Side-chain swaps in a nanobody against a Paenibacillus cupin

The binder covers a patch of strands and loops on a cupin type-2 domain-containing protein from Paenibacillus. The strands present charged and polar side chains beside nonpolar ones, and the surrounding loops are rich in proline and histidine. All structures here are computed, and every reported effect is a prediction about the modelled interface, with nothing measured.

Target: MDIQHFSAGPHPHPYPNSPFTKKILFQEPGRVVFVLTFDPGQQLPVHKHPGACLYATLLEGAGTVYADGQGVEIAHGQAIRVSGEEEFSYRSREHSKSVLYVTLIQS

Starting nanobody: QVQLVESGGGLVQVGGSLRLSCVVSGSDFSGEDVGWYRQAPGKRREMVADIEALGGPIYAGSVKGRFTISRDNAKKTSYLQMNNVKPEDTGVYYCRLESRDDYWGQGTQVTVSS

Folding the sequences together gives this model.
């Protein structure tokens, strides 16, 4: 059993000009589990994960998930699945931080 | 012991190009994400680009379209190609091996002159 700690609360943000913070929890061949933390209104820039699939759960806050430009609003407790062939991005709501728990699995 | 060594920094004229390298030893490398960060004098270190093992690249808005991040897993090396450089690109550039135990290089200076 391997337990990784992370905090969903405010942390000193070491890179204030970064669009988000990433904390790797587990890293294995063909899969990675990590947490993304967003200040209000911050955005994860558009990108793809070719050959993999993205699963994410919003642990805190609310924001908009974009898949190939189609936006869907999500709130805490909701989960998403995005194909690695889709362009993915996320924007935290203007008055809400976000904590996104992400698993990438290679197909 | 994990080590990251950046190289390729130096003086470059506005609008010019420069290629930075980050050689990683003591790690598998291929399963880990690599980030490039920069720090100007009197400012905090900021993310420039990230290349994921399973995706990306990801770019800060200030460099998107001008910089290109890449990796060569066989050489355990990440590259940052800097094109059309601007005075605000001046700073110390650091590579980061993004793993459970985060590792940083010592940095390489880039100075953009007019």
């Amino acid at each position: 059993m391997d337990i990784q700690h992370f905090s969903a609360g405010p942390h000193p943000h070491p890179y204030p000009n970064s669009p988000f913070t990433k904390k790797i929890l587990f890293q294995e061949p063909g899969r990675v589990v990590f947490v993304l933390t967003f200040d209000p209104g911050q955005q994860l820039p558009v990108h793809k994960h070719p050959g993999a699939c993205l699963y994410a759960t919003l642990l805190e806050g609310a924001g908009t998930v974009y898949a190939d430009g189609q936006g869907v609003e999500i709130a805490h407790g909701q989960a998403i699945r995005v194909s690695g062939e889709e362009e993915f991005s996320y924007r935290s709501r203007e008055h809400s931080k976000s904590v996104l728990y992400v698993t990438l699995i290679q197909s | 012991q994990v080590q990251l060594v950046e190289s390729g920094g130096g003086l470059v004229q506005v609008g010019g190009s420069l290629r930075l390298s980050c050689v990683v030893s003591g790690s598998d490398f291929s399963g880990e994400d690599v980030g490039w960060y920069r720090q100007a004098p009197g400012k905090r270190r900021e993310m420039v680009a990230d290349i994921e093992a399973l995706g990306g690249p990801i770019y800060a808005g200030s460099v998107k379209g001008r910089f290109t991040i890449s990796r060569d897993n066989a050489k355990k090396t990440s590259y940052l190609q800097m094109n059309n450089v601007k005075p605000e690109d001046t700073g110390v550039y650091y590579c980061r091996l993004e793993s459970r135990d985060d590792y940083w290089g010592q940095g390489t200076q880039v100075t953009v002159s007019s």

Numbering runs sequentially along each chain, without an antibody scheme. At the start, binder D33, D50 and E98 form salt bridges with target K22. CDR1 meets target Q27, CDR2 reaches the target's P45 to H49 loop, and the framework rests on target Y15, P16 and P19. Each candidate is built from and compared with the parent, the best design so far.

With E52Y and G56E together, predicted binding comes out weaker than for the parent. In CDR2, E52 hydrogen-bonds to target H49, and G56 makes a backbone-to-backbone hydrogen bond with target K48. The candidate has no reliable pose, so its contacts cannot be read and neither swap can be singled out. Both are dropped.

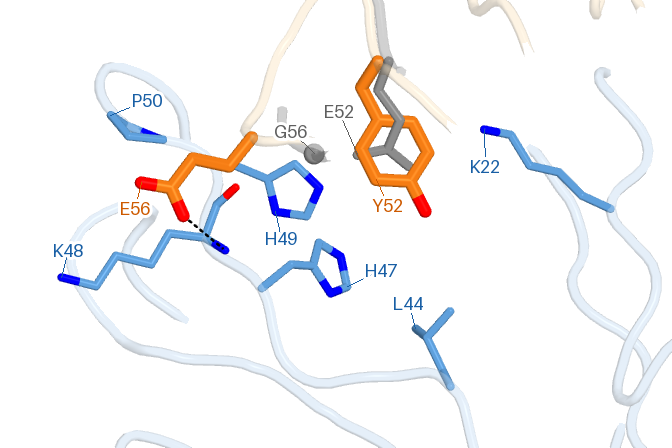
E52Y and G56E near target K22, H47, K48 and H49, with old side chains gray, new ones orange and target residues blue. These views use one predicted model apiece and draw its polar contacts as dashes; the text follows the consensus of the predictions, so the two can differ.

Next is E52M, and the predicted verdict is a gain. The hydrogen bond to target H49 gives way to packing against both H49 and F34. A flexible, nonpolar methionine probably suits these rings better than a carboxylate, which is costly to bury. This candidate becomes the parent.

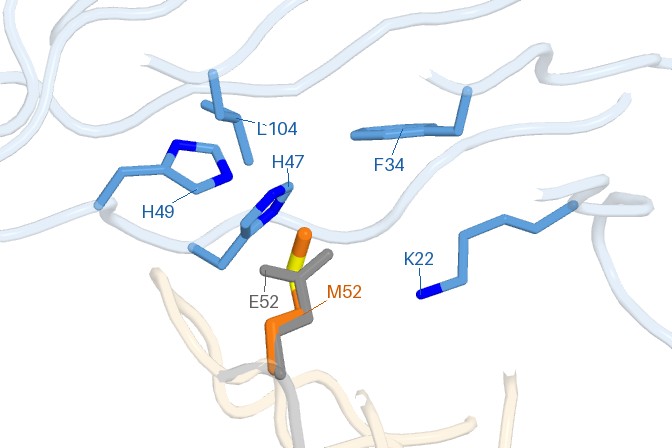
E52M with target K22, F34, H47, H49 and L104.

The G55I variant's predicted affinity falls sharply. G55, in CDR2, only grazes target K48 and H49, yet with isoleucine there the binder has no dependable placement. The loop may need a backbone shape that glycine adopts easily, or may lack room for a side chain. G55 stays.

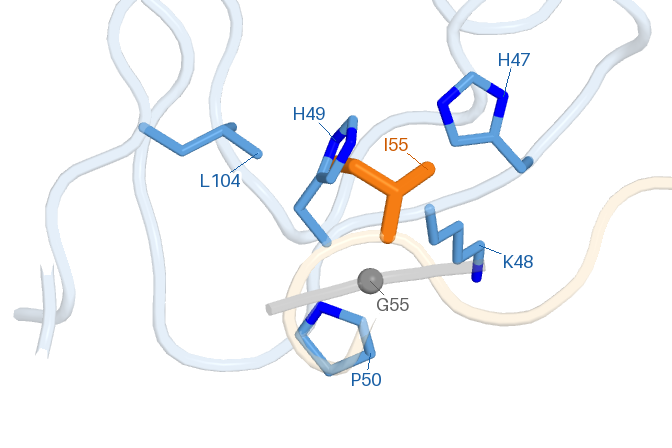
G55I laid onto the parent's pose, beside target H47 to P50 and L104.

With G55E and R100T, binding is computed to be far weaker. Besides replacing the glycine, this removes a CDR3 arginine that forms a salt bridge with target D2, lies against Q4, I24 and L25, and bonds through its backbone to K23. No trustworthy pose emerges. The glycine swap could be enough, given G55I, but the two effects are not separated. Neither is kept.

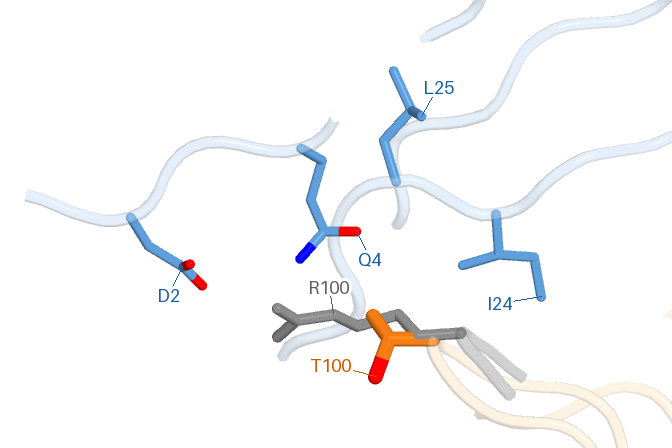
R100T with target D2, Q4, I24 and L25.

For L54F, the modelled verdict is a loss. L54, in CDR2, nestles against target G30, R31, L104 and Q106. Phenylalanine keeps these and adds V32, but binder M52 loses target F34, and binder E46 loses target N17. The larger ring may shift the binder enough to outweigh its extra contact, and leucine is retained.

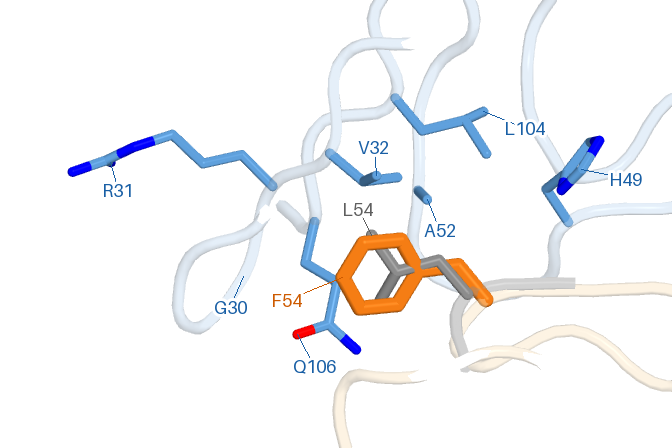
L54F among target G30, R31, V32, L104 and Q106.

The G55L variant's expected affinity drops steeply. The glycine's light touch on target K48 and H49 is again replaced by an uncertain pose. Leucine lacks isoleucine's branch next to the backbone, so that branch alone is unlikely to be the trouble. The parent is unchanged.

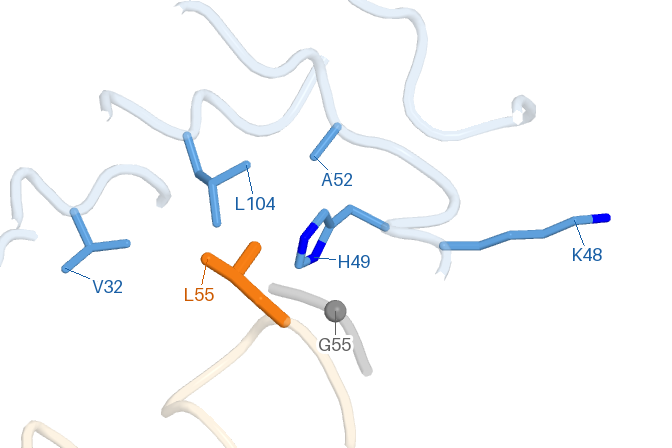
G55L near target V32, K48, H49, A52 and L104.

With S99I, predicted binding is weaker than the parent's. Serine and isoleucine alike only brush target I24 and Q27 from this CDR3 position. Elsewhere, binder E46, M52 and R100 lose their packing on target N17, F34 and L25, respectively. The added bulk seems to earn nothing locally while unsettling other contacts, and the swap is set aside.

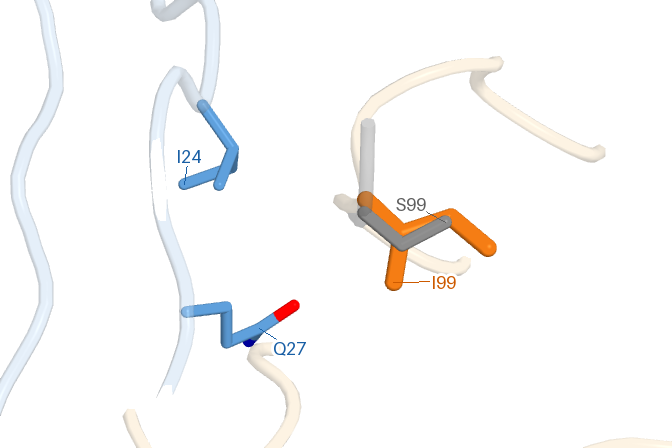
S99I beside target I24 and Q27.

G55V is paired with G56K, and the computed verdict is a large loss. The parent's glycines run along target K48 and H49, with G56 bonded to the K48 backbone, whereas the candidate cannot be placed with confidence. The result fits the other replacements of G55, so it says little about lysine at 56. Both glycines remain.

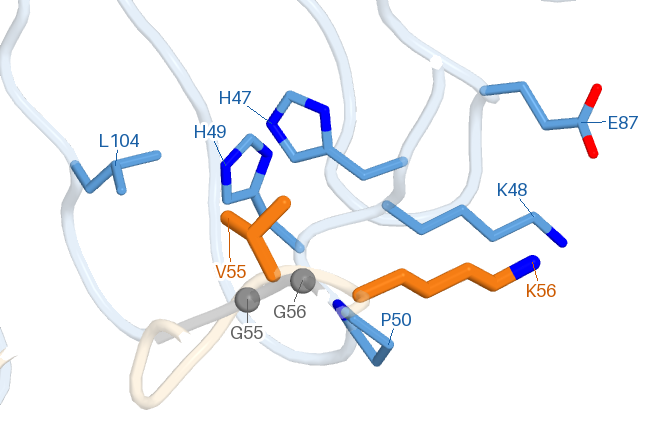
G55V and G56K laid onto the parent's pose, near target H47 to P50, E87 and L104.

The predicted affinity of the L54Y and R100S variant decreases. Tyrosine keeps only target Q106 from leucine's contacts. Serine gives up arginine's salt bridge to target D2 and only skims K23, I24, L25 and Q27. Both sites lose packing, so the cost cannot be assigned to one, although the result agrees with L54F in disfavoring a ring at 54. The pair is discarded.

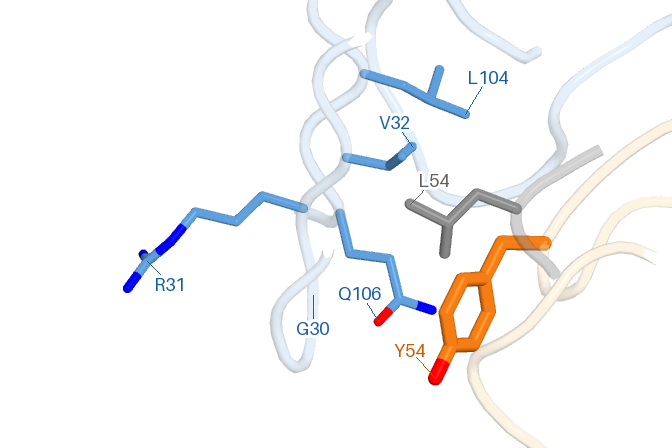
L54Y with target G30, R31, V32, L104 and Q106.

With G31I, modelled binding comes out stronger. This CDR1 position keeps its backbone hydrogen bond to target Q27, and the new side chain lies against Q27, E28 and P29. Binder M52 also trades target H49 for L104. Isoleucine probably helps by covering the proline ring and the nonpolar stems of its polar neighbors, which glycine cannot reach. G31I joins E52M in the parent.

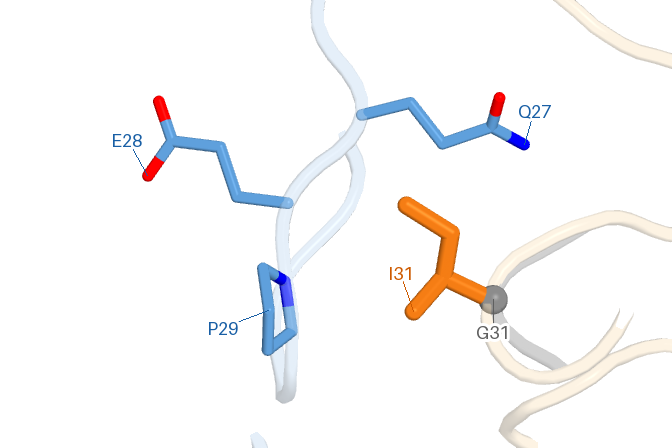
G31I against target Q27, E28 and P29.

Then comes I31L, with a loss as the predicted verdict. Leucine makes the same hydrogen bond and touches the same target residues, while binder M52 loses target L104. The local contacts do not explain the difference, though isoleucine's shape may simply fit better. I31 stays.

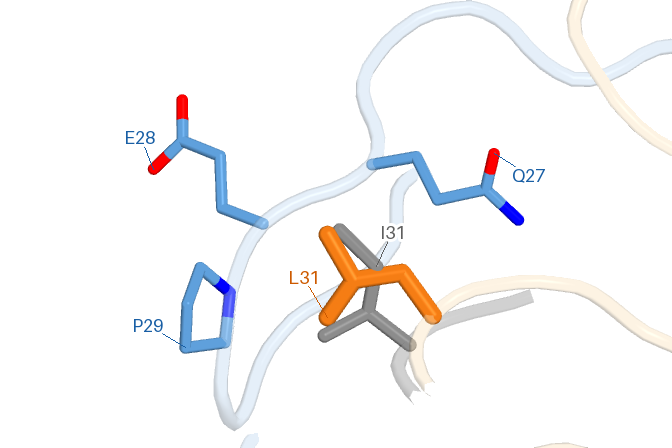
I31L against target Q27, E28 and P29.

The computed affinity of the S99T and R100P variant increases. Threonine, like serine, hardly touches target I24 and Q27. In this parent R100 pairs with target D2 and rests on Q4 and L25; proline instead packs on I24 and accepts a backbone hydrogen bond from K23. Binder R96 gains a hydrogen bond to the backbone of target K22, and M52 regains target H49. Proline may stiffen CDR3 in a shape that suits this strand, but neither swap is tested alone. Both are carried forward.

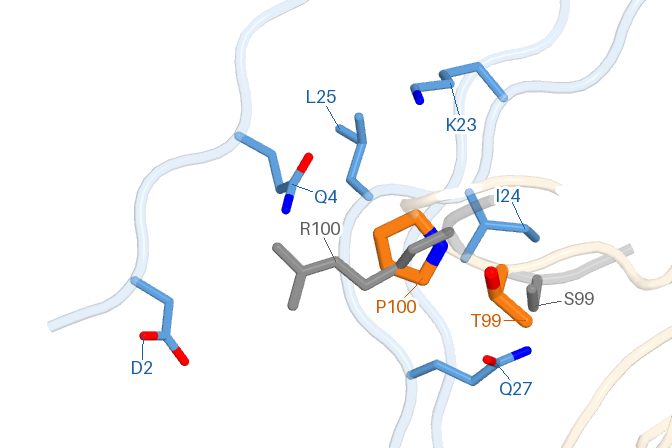
S99T and R100P with target D2, Q4, K23, I24, L25 and Q27.

With L54F and R96Y, binding is predicted to be far weaker. Phenylalanine again adds target V32 to leucine's contacts. In CDR3, tyrosine loses arginine's hydrogen bond to the target K22 backbone and finds no lasting partner. L54F alone cost less in an earlier parent, which suggests that losing R96 adds to the damage. Neither swap is adopted.

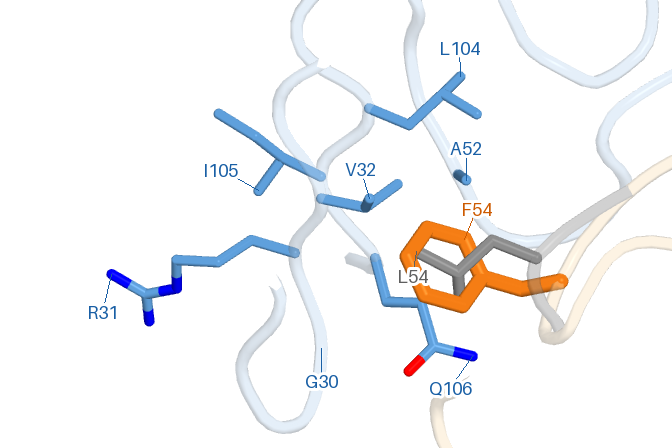
L54F with target G30, R31, V32 and L104 to Q106.

For G56E alone, the predicted verdict is neutral. Glutamate preserves the backbone pairing with target K48, adds a hydrogen bond to that residue's backbone, and packs on K48 and P50. Binder M52 exchanges target F34 for H47. The new contacts bring no clear benefit, and the parent keeps glycine. This tolerance hints that E52Y was the problem in the first candidate, although the parent was different then.

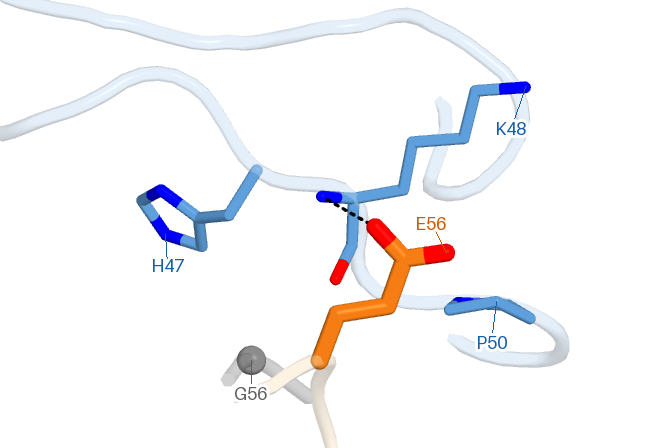
G56E beside target H47, K48 and P50.

The G56Y variant's modelled affinity decreases greatly. The backbone bond to target K48 disappears, and the binder takes a different pose, with the tyrosine on target P19, F20 and P45. Since glutamate fits here, the difficulty is probably the bulky, rigid ring. The swap is dropped.

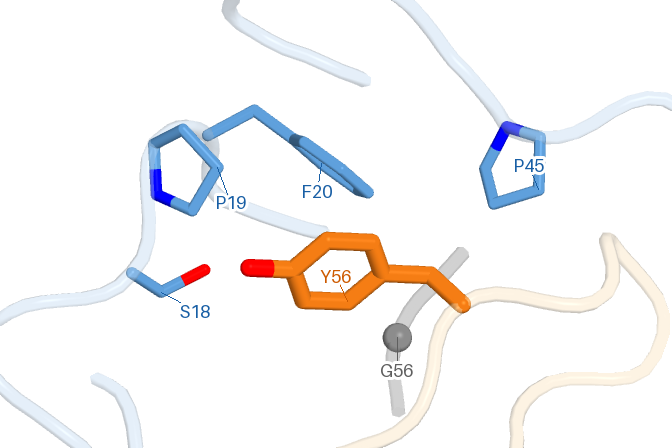
G56Y with the parent laid onto the new pose, near target S18, P19, F20 and P45.

With I58V, expected binding is about equal to the parent's. The shorter CDR2 side chain still packs on target P45 and H47 but no longer reaches F20, and binder M52 loses target H49. Those contacts seem to matter little here. I58 is kept.

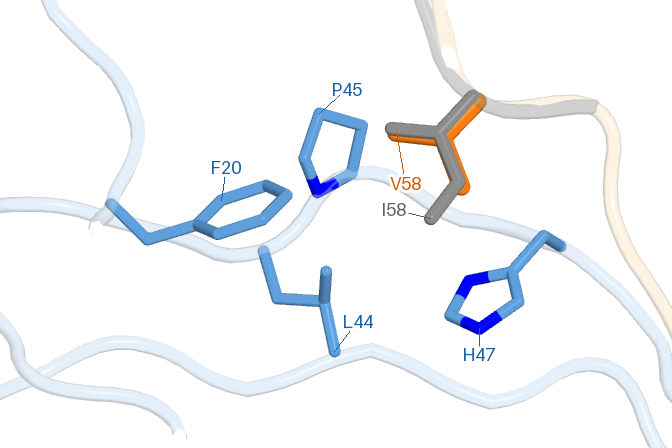
I58V with target F20, L44, P45 and H47.

The best design overall carries G31I, E52M, S99T and R100P. It is predicted to bind far better than the starting nanobody, with moderate confidence in the modelled interface.

Final nanobody: QVQLVESGGGLVQVGGSLRLSCVVSGSDFSIEDVGWYRQAPGKRREMVADIMALGGPIYAGSVKGRFTISRDNAKKTSYLQMNNVKPEDTGVYYCRLETPDDYWGQGTQVTVSS

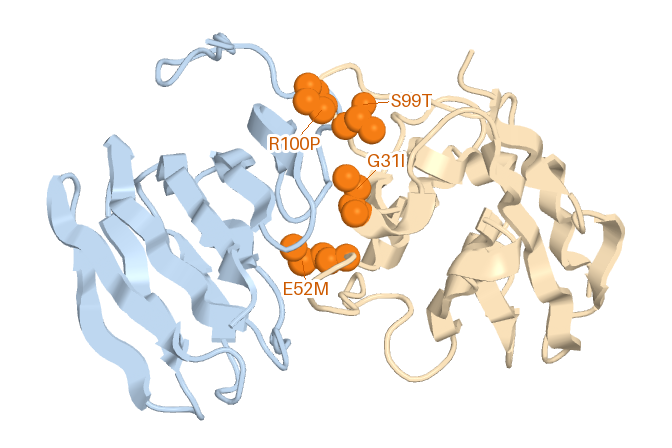
The final complex, with the target pale blue, the binder pale orange and the side chains that differ from the start as orange spheres.

The predictions favor a binder that surrounds target K22 with acidic side chains at 33, 50 and 98, and rests framework Y37, R44, R45, M47 and W104 on the target's Y15 to F20 loop. These contacts are present in the final model, though no swap tests them. Around them, the preference is for well-fitted nonpolar side chains: isoleucine at 31 against target Q27 to P29, methionine at 52 against F34 and H49, leucine at 54 against G30, R31, L104 and Q106, and isoleucine or valine at 58 against P45 and H47. In CDR3, the models favor T99 with P100 along target K23 and I24, even without the salt bridge to D2, and probably arginine at 96 to reach the K22 backbone.

Position 55 is best left as glycine, since every candidate replacing it suffers a large predicted loss. Position 56 accepts glycine or glutamate, both of which keep the backbone bond to target K48. The predictions argue against aromatic rings at 54 and 56, and less directly at 52 and 96, as well as leucine at 31 and isoleucine at 99. On this surface, touching more target residues does not by itself improve predicted binding.